Editing a minibinder against a SocA-like Panacea domain

The surface this binder covered was mostly loop, bordered by short stretches of helix, and it mixed aromatic, small polar and charged side chains. It belonged to an antitoxin SocA-like Panacea domain-containing protein from Planctomycetia. Every structure and binding effect I describe was computed, and none was measured.

The target, possibly one domain of the full protein, was: MSRQCVQGVTNYIVWDCHEAGSYITLAKLQKLLYFAQARHLAMHDEPLFAGRFEAWAHGPTLRSVHRRFEHFGWRSLDEFIPRPVLDPHTEQFLKTMLDELGEFDARHLEAMIHRDDAWLAAREGAPECVDGRWEGVISEDLMREVYRRRLDPEAAGV

The starting 90-residue minibinder was: GLSERERRLRNFQNDVIDHFDEFLLGDIPEEEYEAFIEYLEKRLDEYLAKVDNEEDRRKARELVEALKEDAKEAYERAKRLREAEEGEER

Structure prediction before any mutation:
Amino acid sequence: MSRQCVQGVTNYIVWDCHEAGSYITLAKLQKLLYFAQARHLAMHDEPLFAGRFEAWAHGPTLRSVHRRFEHFGWRSLDEFIPRPVLDPHTEQFLKTMLDELGEFDARHLEAMIHRDDAWLAAREGAPECVDGRWEGVISEDLMREVYRRRLDPEAAGV
Amino acid sequence: GLSERERRLRNFQNDVIDHFDEFLLGDIPEEEYEAFIEYLEKRLDEYLAKVDNEEDRRKARELVEALKEDAKEAYERAKRLREAEEGEER
């Protein structure tokens, strides 16, 4: 199967964290999914998976993933997840991304997103919300543009 | 990069900090506060069972103690706010 759904990518990220002995929260998972999509758009000019990220106050959010895991609250996502079957290109892409982002806690990832023009544009016009939810959709075109600049070797400096 | 020992400490620190941040976003009733303290103690015990380096063990203990103090302050603040809102009826 060459096409990926968001739940398969989600399962891979959670499974990979568990194999490394890490304890992942829903908030960190949502940020990693956002980076996966944004980096894939920037590198391959197409989305990794179908899904609309909403610009909630706390960060980019996929409602389907939120609904699946919200009952954990602050707790680790310690649901048993067998290794998902992904095509080899997608698996290598995710592995590389997770190796690069694995050193950062969720606060650092959030700070990267808060400077992200794609997220900021979707926040524009957000009403006051008691739970911080906002149905503003983050533009994939802007995600691609922002993350192409961030991944540019001359701009990266590493 | 980081050695395996350094990565193990970093992962522990990141994990407990991530959970603390999520704990702060909730309503923080007494049972969730108590569960969070228990979570921190469990994760610390698990880390200390696997790690012999004394400096890393000290850093892990210091972080957990700091998070326990911050969690207590957050719980007490949330409790006072709830009691103030309810106490106006009486």

Each variant was made from the incumbent, the best design up to that point.

The first edit was E46->L, and the way I saw it, this was a predicted gain for binding. The glutamate, in the binder's second helix, had hydrogen-bonded to target Y23, whereas leucine made no lasting contact. The contacts did not explain the gain, though leucine's liking for helices may have helped. L46 was carried forward.

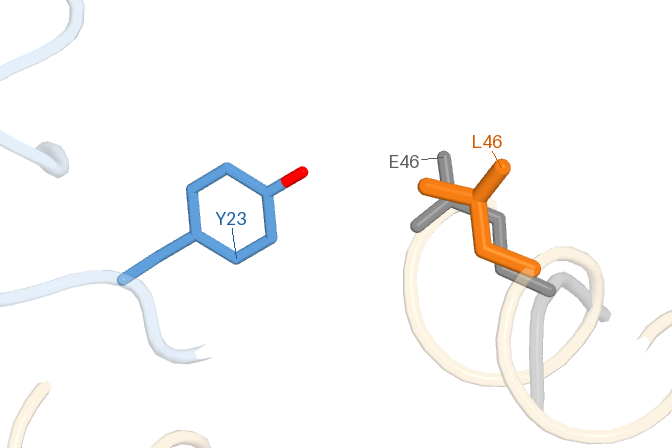
E46->L beside target Y23, with the old side chain gray, the new one orange and the target residue blue. These views use one predicted model apiece and draw its polar contacts as dashes; the description keeps to bonds found in a majority of the models.

Following N11->D, in the first helix, the target was predicted to be bound far worse than by the incumbent. Neither side chain held a steady contact, but binder D15 lost its hydrogen bonds to target S22 and the Y23 backbone. Perhaps the added negative charge, one turn from D15, unsettled it. New contacts from binder I17 and E22 did not compensate.

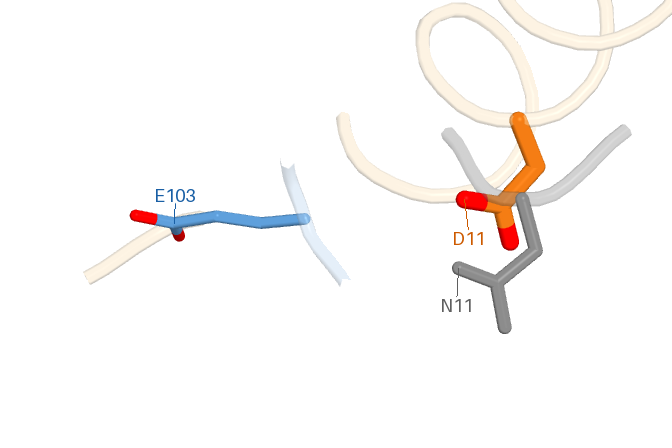
N11->D, shown with target E103.

The computed effect of R10->H was that binding got far weaker. This first-helix arginine had rested against target E103 and formed a salt bridge with it. Histidine still touched E103 and hydrogen-bonded to its backbone, but it is shorter and usually neutral, so I suspected the missing charge pair.

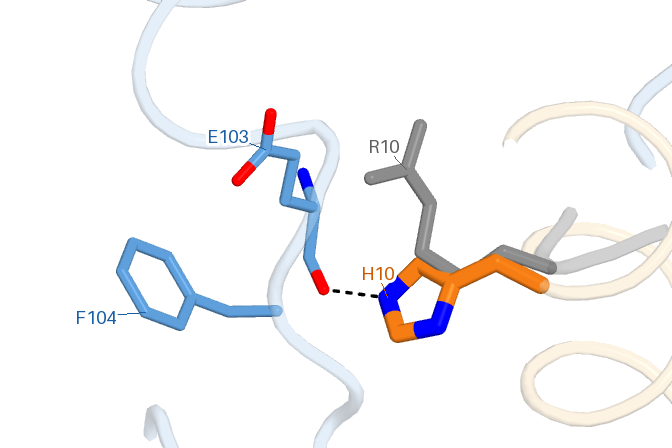
R10->H with target E103 and F104.

I read E22->N, also in the first helix, as a large loss in predicted binding. Glutamate had lain against target T25, A27 and W74, while the shorter, neutral asparagine reached only W74. Binder D15 also lost its bond to target S22, suggesting that the disturbance spread along the helix.

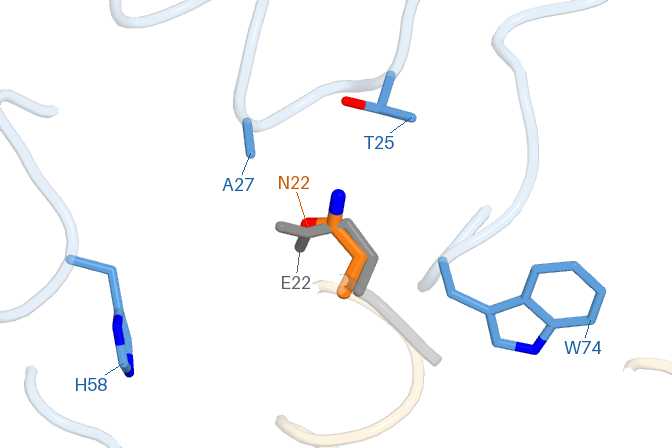
E22->N among target T25, A27, H58 and W74.

After D21->P, modelled binding was far worse than the incumbent's. The aspartate's salt bridge to target R107 disappeared, proline lay against target W74, and the binder shifted, pulling its D15 off target S22 and the Y23 backbone. Proline lacks a backbone amide hydrogen, so distortion of the first helix may have compounded the lost charge.

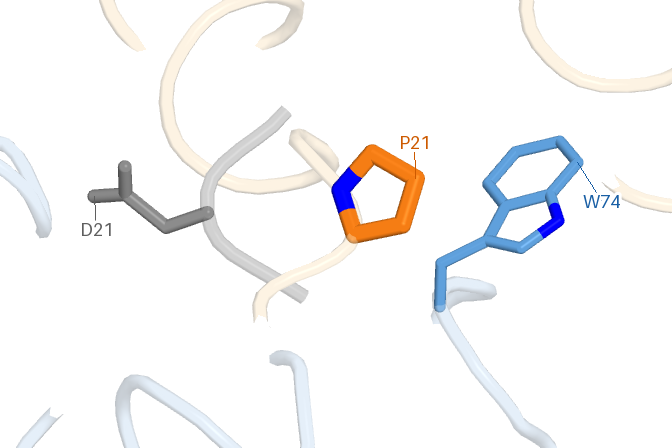
D21->P near target W74, with the old binder laid onto the new pose.

The expected effect of E32->V, in the second helix, was much weaker binding. Glutamate had hydrogen-bonded to target W74 and paired with the charge of target R75. Valine's side chain can do neither, but the variant could not be placed reliably on the target, so that explanation remained an inference.

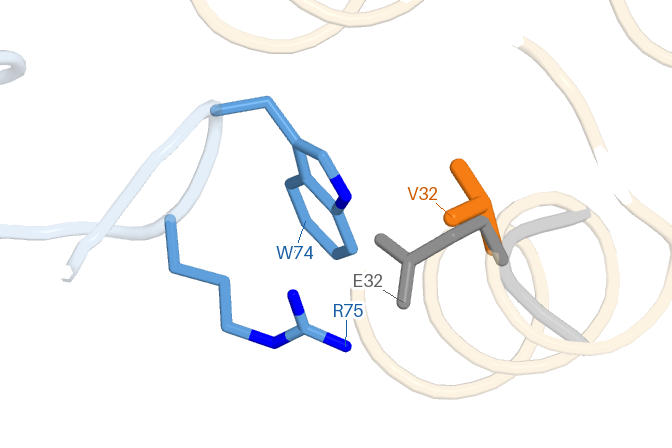
E32->V with target W74 and R75, the variant laid onto the earlier design's pose.

To my eye, L25->Y was a non-event for predicted binding. Leucine and tyrosine both leaned on target H58 from the first helix, and the ring and hydroxyl apparently added nothing. The incumbent kept its leucine.

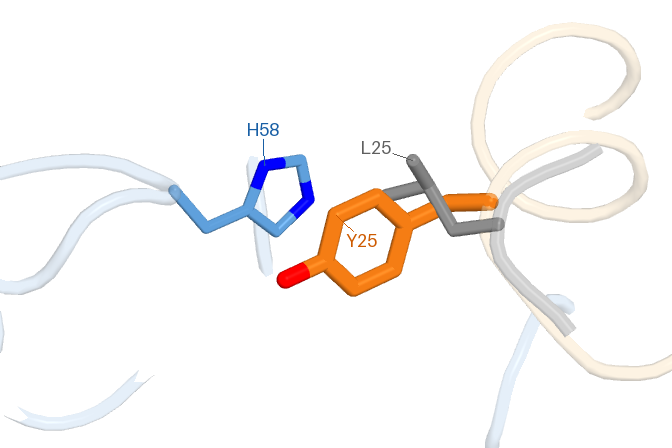
L25->Y beside target H58.

Following D18->V, the target was expected to be held far less well. In the incumbent, this first-helix aspartate touched target D105 and A106 and hydrogen-bonded to the A106 backbone. The variant gave no trustworthy pose. Valine removed a negative charge close to the acidic D105, but I inferred that the hydrogen bond was worth more than any repulsion cost.

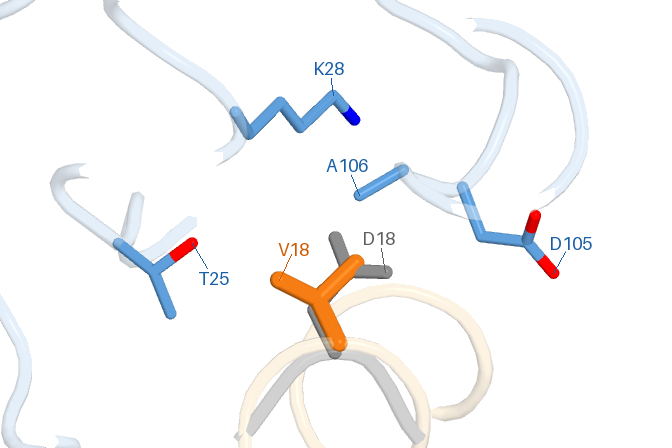
D18->V with target T25, K28, D105 and A106, the variant laid onto the earlier design's pose.

The predicted effect of I17->N was that binding got stronger. Isoleucine, in the first helix, had only grazed target D105 and R107, and asparagine made no persistent contact. A polar side chain may have suited those charged surroundings better, although the contacts alone offered no explanation. N17 joined L46 in the incumbent.

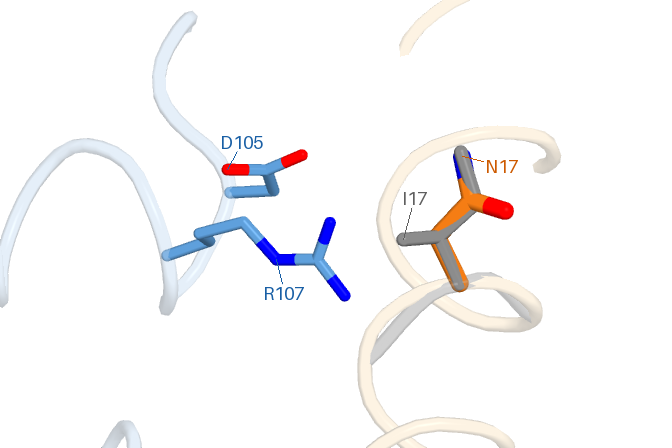
I17->N near target D105 and R107.

As I saw it, D15->N was a heavy loss for modelled binding. From the first helix, aspartate had packed against target S22 and hydrogen-bonded to both that serine and the target's Y23 backbone. Asparagine kept only the backbone bond. Since the two side chains are nearly the same size, the serine hydroxyl probably preferred a charged acceptor.

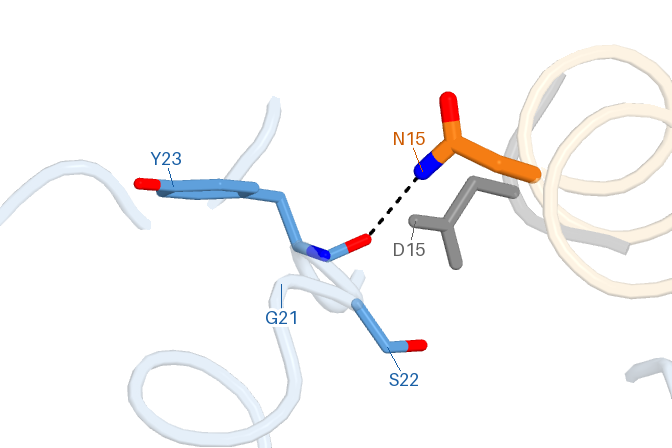
D15->N with target G21, S22 and Y23.

With H19->N, the target was predicted to be bound better than by the incumbent. This first-helix histidine had pressed against target T25 and the loop from W74 to S76, hydrogen-bonding to S76 and its backbone. Asparagine bonded to the S76 side chain and the W74 backbone.

Elsewhere, binder N11 gained a bond to the backbone of target A20 and contact with target S22, while binder Y39 settled against target R75. Binder E22 left target T25, and binder E32 lost its salt bridge. The smaller side chain may have let the helices seat better overall, and N19 was carried forward.

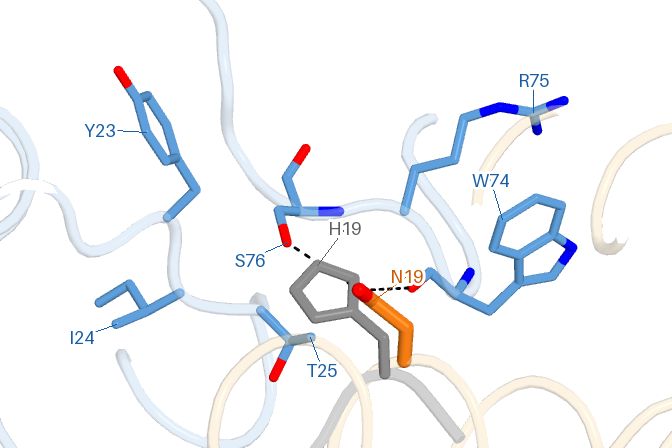
H19->N among target Y23, I24, T25, W74, R75 and S76.

The computed effect of N14->S was that binding got neither appreciably stronger nor weaker. The first-helix asparagine had bonded to the backbone of target E103 and touched target D105, whereas serine merely brushed that loop. This hydrogen bond seemed dispensable, but with nothing gained, N14 stayed.

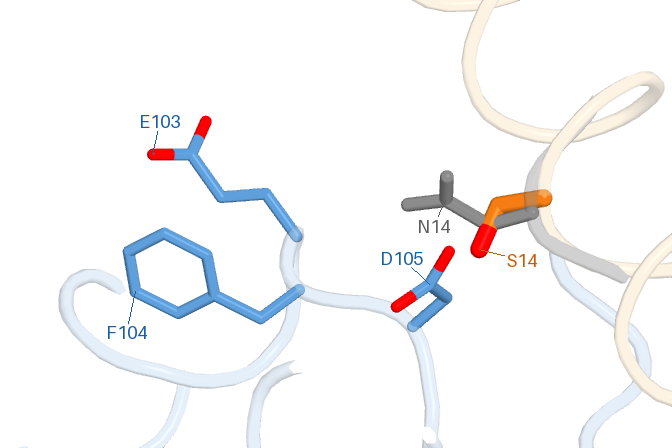
N14->S with target E103, F104 and D105.

I took F23->W to be a non-event for modelled binding. Either ring, projecting from the first helix, rested on target W74. With tryptophan, binder A35 lost its own contact there, so the larger ring may simply have traded one contact for another. F23 remained.

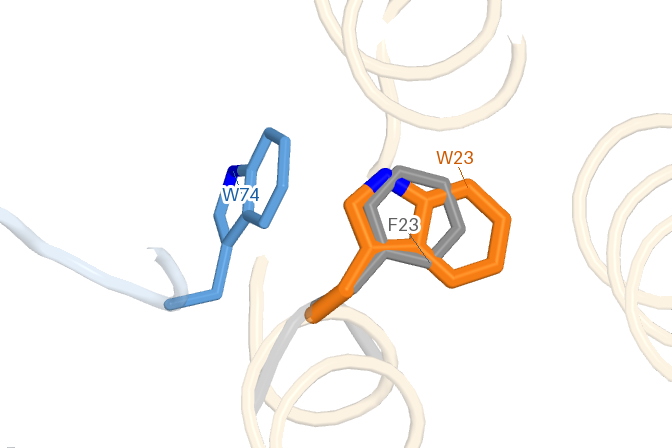
F23->W beside target W74.

Following Y39->F, in the second helix, the target was expected to be bound about as well as before. Tyrosine had packed against target W74 and R75 and hydrogen-bonded to target S76. Phenylalanine kept only W74, which binder A35 no longer touched. The hydroxyl appeared to offer little net benefit, perhaps because water could bond to the serine instead. The incumbent was unchanged.

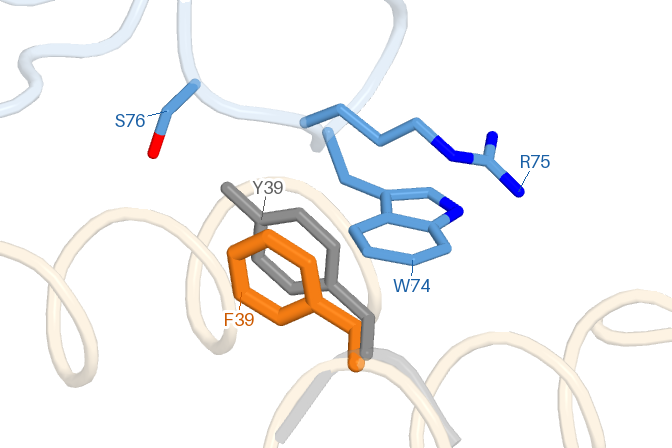
Y39->F with target W74, R75 and S76.

The predicted effect of E22->W was weaker binding. The binder's glutamate by now touched only target W74, while tryptophan also reached target T25, A27 and H58. Despite that wider coverage, binder R10 lost its salt bridge to target E103. Both a smaller and a larger neutral residue had fared worse here, which suggested that glutamate's length, charge or both mattered.

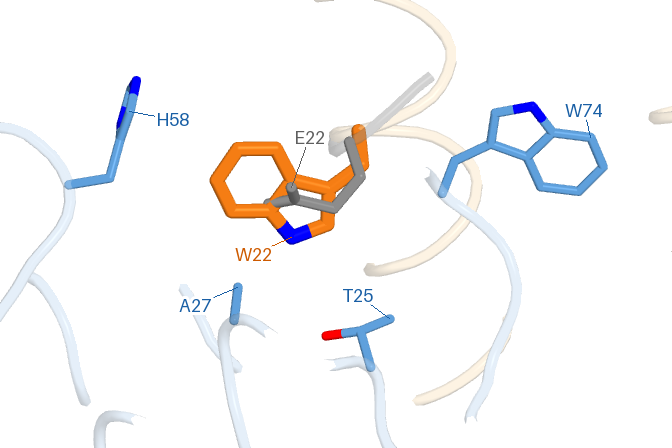
E22->W among target T25, A27, H58 and W74.

The best design overall carried E46->L, I17->N and H19->N. It was predicted to bind far better than the start, and its interface was modelled with confidence.

Its sequence was: GLSERERRLRNFQNDVNDNFDEFLLGDIPEEEYEAFIEYLEKRLDLYLAKVDNEEDRRKARELVEALKEDAKEAYERAKRLREAEEGEER

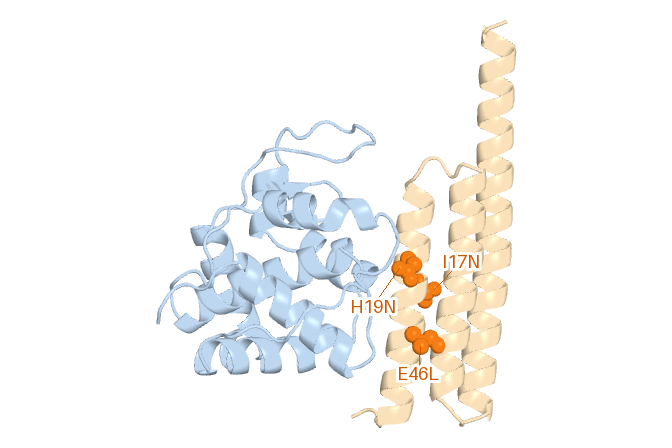
The whole final complex, with the target pale blue, the binder pale orange and the side chains that differ from the start as orange spheres.

So what did this target want from a binder? The predictions favored charged side chains along the first helix: R10 for target E103, D15 for target S22 and Y23, D18 for the target's A106 backbone, D21 for target R107, and E22 against target W74. Around that same tryptophan, they favored keeping binder E32 and accepted either aromatic residue tried at binder positions 23 and 39. They preferred asparagine at binder position 19, bonding to the W74 loop, and away from steady contact they preferred asparagine at 17 and leucine at 46.

They argued against neutralizing those charged anchors, placing an acid at binder position 11, putting proline at 21, or adding bulk at 22 merely to touch more of the target.